Scientist: The target is a gamma-glutamylcyclotransferase family protein from the Terrabacteria group: MERVFVYGTLKRGERNHALVAGRVQRVVPGYAEGFALYHLPAGGERPYAYPAMVRGEGRVYGEVLFLPGEALPLLDALEEEGEEYRRERILVHTEEGPMEAWAYLYLRDLGEALPLPKGVWPP

The starting nanobody is: EVQLVESGGGLVQPGGSLTLSCAASGFTFKDSLEAWYRQAPGKKRELVAGIIRYRLTFYMDSVKGRFTISRDNAKNSVYLQMNSLRAEDTAVYYCATIDLEGPPDDDDDFELWGQGTLVTVSS

Modelled complex:
């Protein structure tokens, strides 16, 4: 069983959650300290808006999805792991206490990305 | 009538190759996830490979480098090229799809499954 912290389109109610919904065992809300969040608007090569999380000052809110390990290749493909995002282990604070989870950190230039100082996507 | 129809299964020697096909009937593949699953006798059905939104592919470790998934929108079909086949690849192979254009559905797995096609790898 793997834990994945999601802060964007993979959250419940967002456009990509359906890719994993049938495999999700639990969802636990949480936040990660030491990260900054940005909004990448739709347009040009980006077919829909999605967020970028990077290391920095701040707190990012999201959800920990409990998933079987077979979901990781799917998520890596969706996030273009190694190209657009990098999968890393981080510490997430939840009502059940701190837990380690995988998260996808943005690798590309933020360019005209809009800061989300409250750490919540969508803005 | 809406259905997925698998074909291309059969008997093959170890080291051989097969191409499985999955044709959509009564609908057109769109913004969707297509996946191949397999079920060996006495075992649970397991994920093999998938293709997200006609281009992002993923594979389980047991088949990576040997199997290739592709989607041909003109033929309304998904394919699984299986090379370097092994005895442990013997199973009934199923094609499945989930539509990603609609609202997220947290309660369901794949929307539609094929009937399966048998692959037997034997000397």
């Amino acid at each position: 069983m793997e834990r994945v912290f999601v802060y964007g389109t993979l959250k419940r109610g967002e456009r990509n959650h359906a890719l994993v919904a049938g495999r999700v065992q639990r969802v636990v809300p949480g936040y990660a300290e030491g990260f900054a969040l940005y909004h990448l608007p739709a347009g040009g090569e980006r077919p829909y808006a999605y967020p970028a999380m990077v290391r920095g000052e701040g707190r990012v809110y999201g959800e920990v999805l409990f998933l079987p390990g077979e979901a990781l290749p799917l998520l890596d493909a969706l996030e273009e792991e190694g190209e657009e995002y990098r999968r890393e282990r981080i510490l997430v604070h939840t009502e059940e206490g701190p837990m380690e989870a995988w998260a996808y950190l943005y690798l590309r230039d933020l360019g005209e990305a809009l800061p989300l100082p409250k750490g919540v996507w969508p803005p | 009538e809406v259905q997925l129809v698998e074909s291309g299964g059969g008997l093959v020697q170890p080291g051989g190759s097969l191409t499985l096909s999955c044709a959509a009937s009564g609908f057109t593949f769109k913004d969707s996830l297509e996946a191949w699953y397999r079920q060996a006798p006495g075992k649970k059905r397991e994920l093999v490979a998938g293709i997200i939104r006609y281009r992002l592919t993923f594979y389980m470790d047991s088949v990576k480098g040997r199997f290739t998934i592709s989607r041909d929108n003109a033929k309304n079909s998904v394919y699984l090229q299986m090379n370097s086949l092994r005895a442990e690849d013997t199973a009934v192979y199923y094609c499945a799809t989930i539509d990603l254009e609609g609202p997220p559905d947290d309660d369901d797995d794949f929307e539609l499954w094929g009937q399966g096609t048998l692959v037997t790898v034997s000397s």

Colleague: Every structure and outcome here is predicted by a model, with no binding measured.

Scientist: The first step is R55→Y in the binder's CDR2, numbering sequentially along each chain. What happens?

Colleague: R55 forms a salt bridge with target E80. The variant ranks worse. Tyrosine finds no lasting contact, and although binder D31 gains a salt bridge to target R15, that apparently cannot replace the lost charge pair.

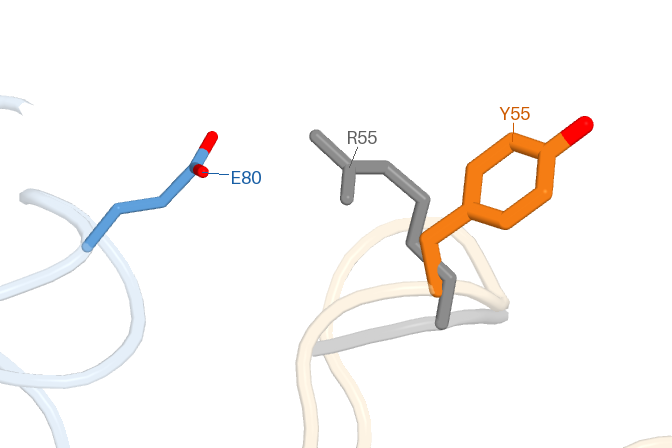
R55→Y beside target E80, with the old side chain gray, the new one orange and the target blue. Throughout, dashed lines are the polar contacts of just the one model drawn; the text follows the consensus of the predictions, so the two can differ.

Scientist: What about T57→P, in the same loop?

Colleague: T57 only grazes target A77. The substitution is expected to reduce affinity sharply, and no reliable pose emerges. Proline restricts the backbone and lacks an amide hydrogen, so it may distort this stretch of CDR2.

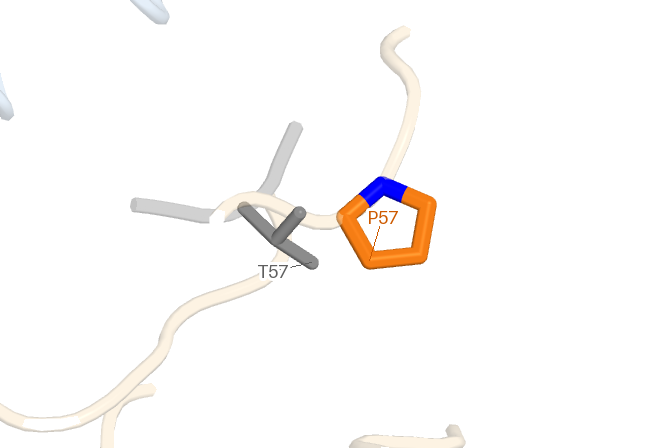
T57→P, with no target residue near enough to show.

Scientist: And R53→N?

Colleague: This CDR2 arginine hydrogen-bonds to target N16 while lying near the like charge of target R15. Asparagine ranks far worse, leaving the binder's placement uncertain. It removes a possible repulsion, but may be too short to keep the hydrogen bond.

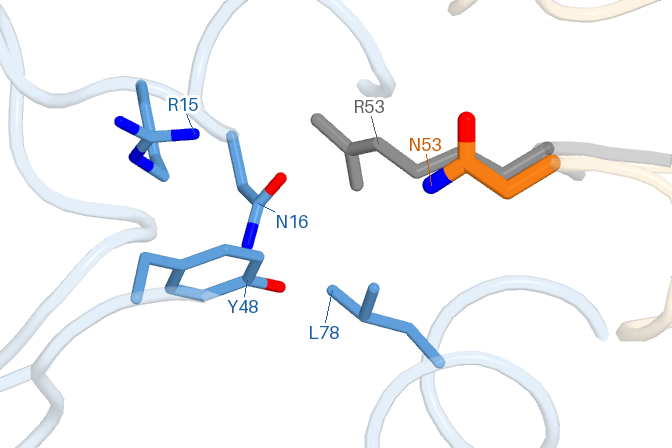
R53→N overlaid on the baseline pose, with target R15, N16, Y48 and L78.

Scientist: Next door, how does I52→T fare?

Colleague: I52 nestles against target L19, L74 and L78. With threonine, the design is predicted to bind much more weakly and has no dependable pose. A smaller, polar side chain probably suits that leucine patch poorly.

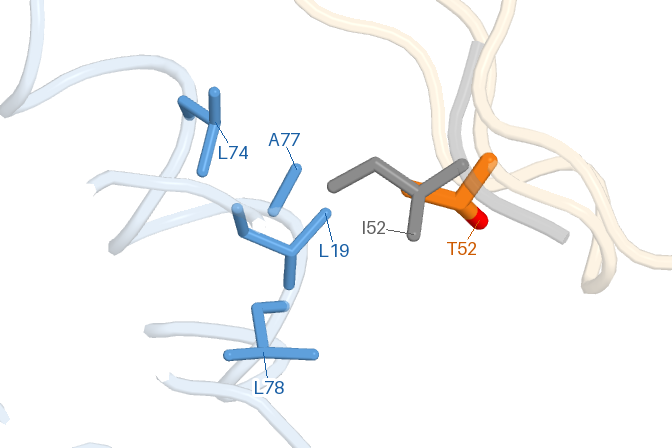
I52→T overlaid on the baseline pose, with target L19, L74, A77 and L78.

Scientist: Over in CDR3, what does D106→L do?

Colleague: D106 brushes target R12, H17 and A21. This step ranks worse. Leucine keeps only the faint touch on A21, while binder D109 gains a salt bridge to target R23. Aspartate may simply fit this largely polar edge better.

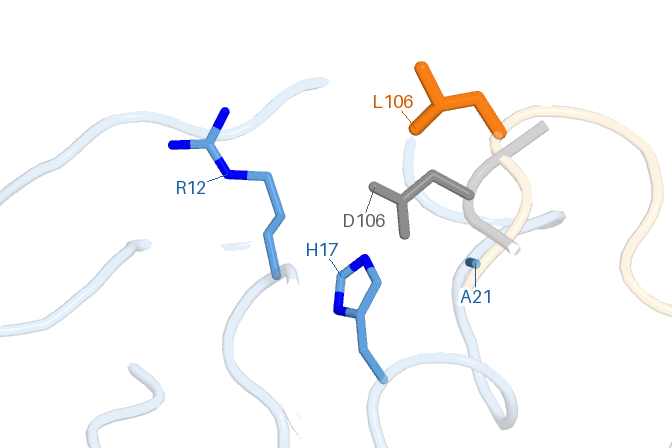
D106→L with target R12, H17 and A21.

Scientist: Further along CDR3, what about F110→L?

Colleague: F110 has just a glancing contact with target R23. Leucine is expected to enhance affinity, and this variant becomes the baseline. L110 makes no consistent target contact, so the contacts don't explain the gain.

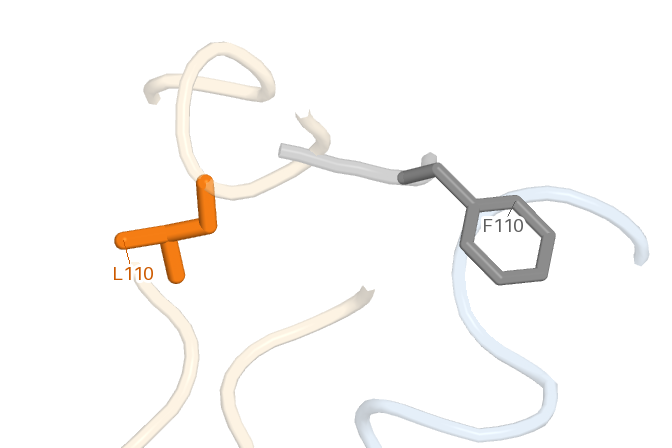
F110→L, with the old binder overlaid on the new pose and no target residue near enough to show.

Scientist: Back in CDR2, how does Y54→N compare?

Colleague: Y54 has no stable contact with the target. The variant ranks better, so N54 joins L110 in the baseline. Asparagine also stays clear of the target, but binder L100 now reaches target A18. The benefit may be indirect, perhaps through loop shape.

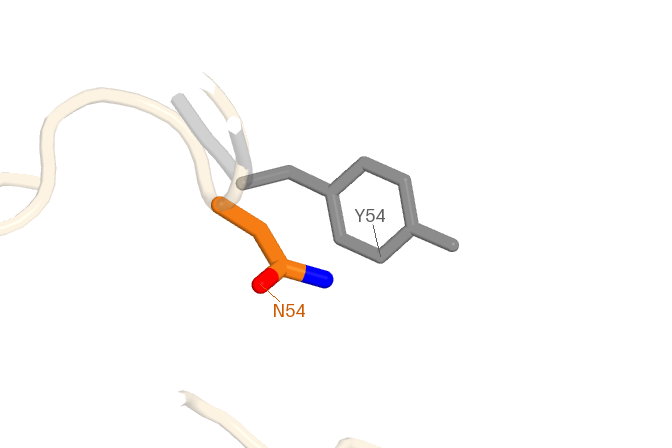
Y54→N, with no target residue near enough to show.

Scientist: From that baseline, what does R53→S give?

Colleague: R53 still hydrogen-bonds to target N16, close to target R15. Predicted binding is far weaker with serine. It holds no steady contact, and binder I52 and L100 lose their packing against target L19 and A18, respectively. That suggests the arginine helps seat the wider interface.

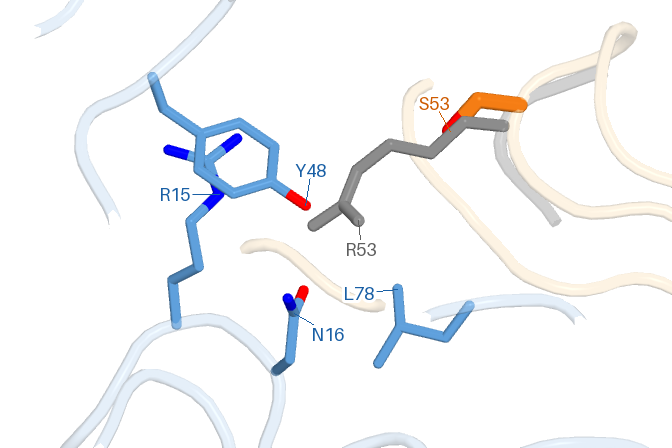
R53→S with target R15, N16, Y48 and L78.

Scientist: And R53→T?

Colleague: It replaces the same hydrogen-bond partner of target N16, and ranks far worse than the baseline. The model cannot place this binder confidently. Threonine has a hydroxyl but, like serine, probably lacks the reach.

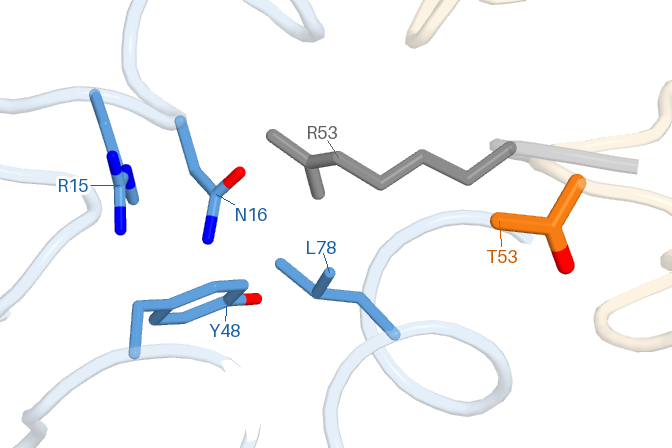
R53→T overlaid on the baseline pose, with target R15, N16, Y48 and L78.

Scientist: What happens with F58→L?

Colleague: This CDR2 ring lies against P73, L74 and A77 on a target helix. The substitution is expected to reduce affinity. Leucine touches the same residues, but its neighbours shift. Binder L33 and L47 pick up target L74, binder I52 trades L74 for target A77, and binder M60 loses target P73. The smaller side chain seems to leave a poorer fit despite the new contacts.

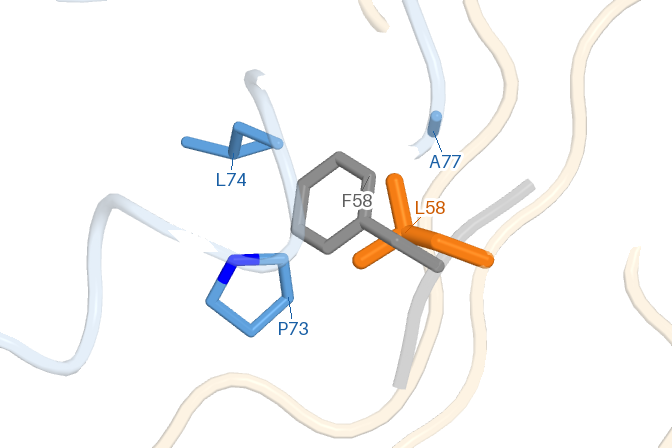
F58→L with target P73, L74 and A77.

Scientist: One position along, how about Y59→W?

Colleague: Y59 only skims target P73. The tryptophan variant is predicted to bind more weakly. It skims P73 too, so the contacts offer no explanation.

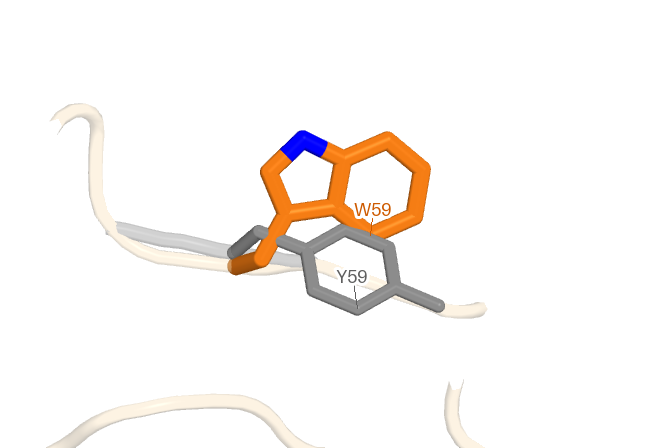
Y59→W, with no target residue near enough to show.

Scientist: How does R53→Q do?

Colleague: Again the arginine beside target R15 and N16 is replaced, and the design ranks far worse, with no trustworthy pose. Glutamine is longer than asparagine, serine or threonine, yet all are neutral and shorter than arginine. The site may need arginine's length, its charged guanidinium group, or both.

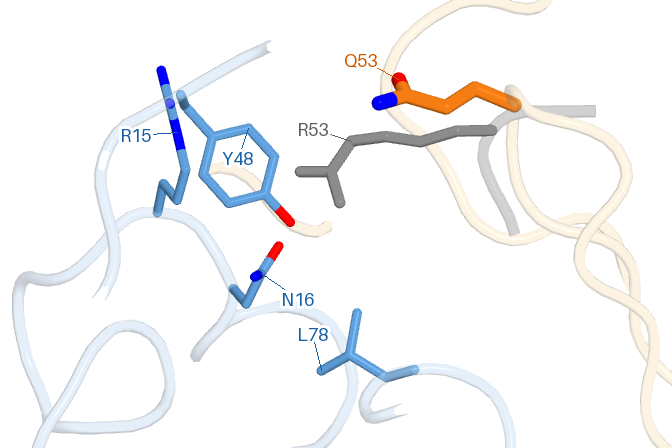
R53→Q overlaid on the baseline pose, with target R15, N16, Y48 and L78.

Scientist: And F58→E?

Colleague: The baseline's phenylalanine covers target P73, L74 and A77. Glutamate is expected to reduce affinity greatly, and the pose becomes uncertain. Burying a charge on that nonpolar surface is probably costly, which would explain why leucine does less harm.

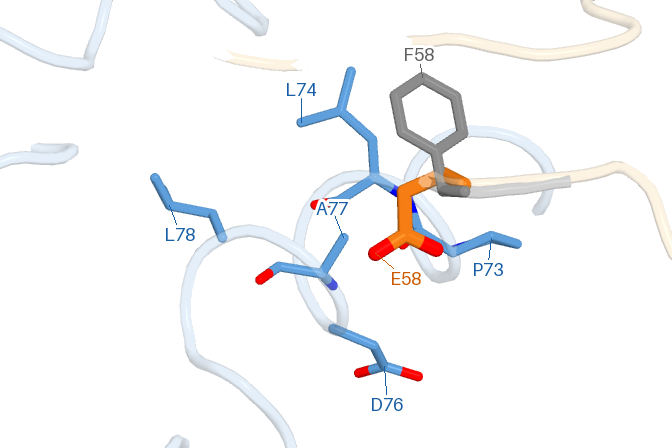
F58→E overlaid on the baseline pose, with target P73, L74, D76, A77 and L78.

Scientist: In CDR1, what about L33→I?

Colleague: L33 rests against target L19. With isoleucine, the binder is predicted to bind far more weakly and cannot be placed reliably. The side chains match in size and are both hydrophobic, so shape is the likely cause: isoleucine branches closer to the backbone.

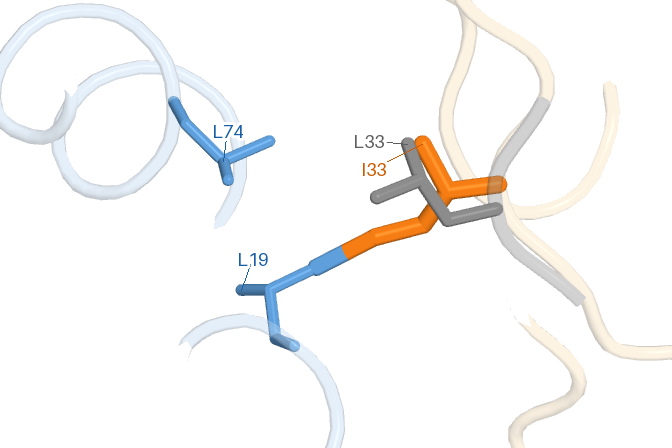
L33→I with target L19 and L74.

Scientist: What does L100→K do in CDR3?

Colleague: L100 sits against target A18 and L19. Lysine ranks far worse, and no convincing pose is found. Its charged tip presumably fits badly against those nonpolar side chains.

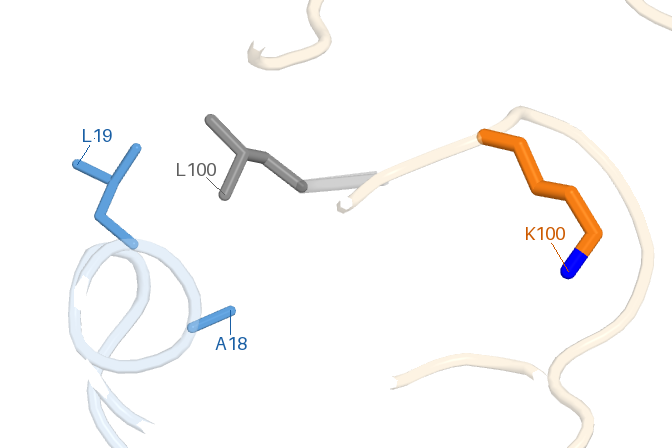
L100→K overlaid on the baseline pose, with target A18 and L19.

Scientist: Which design comes out best overall?

Colleague: The one carrying F110→L and Y54→N, which ranks far better than the start and has a confidently predicted interface: EVQLVESGGGLVQPGGSLTLSCAASGFTFKDSLEAWYRQAPGKKRELVAGIIRNRLTFYMDSVKGRFTISRDNAKNSVYLQMNSLRAEDTAVYYCATIDLEGPPDDDDDLELWGQGTLVTVSS

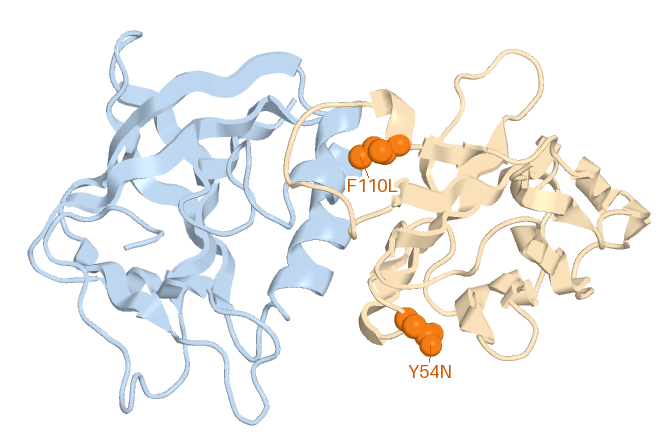
The final complex, with the target pale blue, the binder pale orange and the side chains that differ from the start as orange spheres.

Scientist: So what does this target want from a binder?

Colleague: The predictions favor closely fitting hydrophobic side chains against its helices. Binder L33 and I52 meet target L19, with I52 also reaching target L74 and L78. Binder L100 covers target A18 and L19, and the aromatic binder F58 spans target P73, L74 and A77. Beside that core, they favor binder arginines at 53 and 55, for target N16 and E80. Binder Y37, L56, M60, I98 and P104 also make contacts, though no substitution probes them.

Away from the main contacts, the predictions prefer asparagine at binder position 54 and leucine at 110 to the starting aromatics, and favor keeping binder Y59 and D106. They argue against polar or charged groups in the hydrophobic patch, isoleucine at 33, proline at 57, and shorter, neutral replacements for binder R53.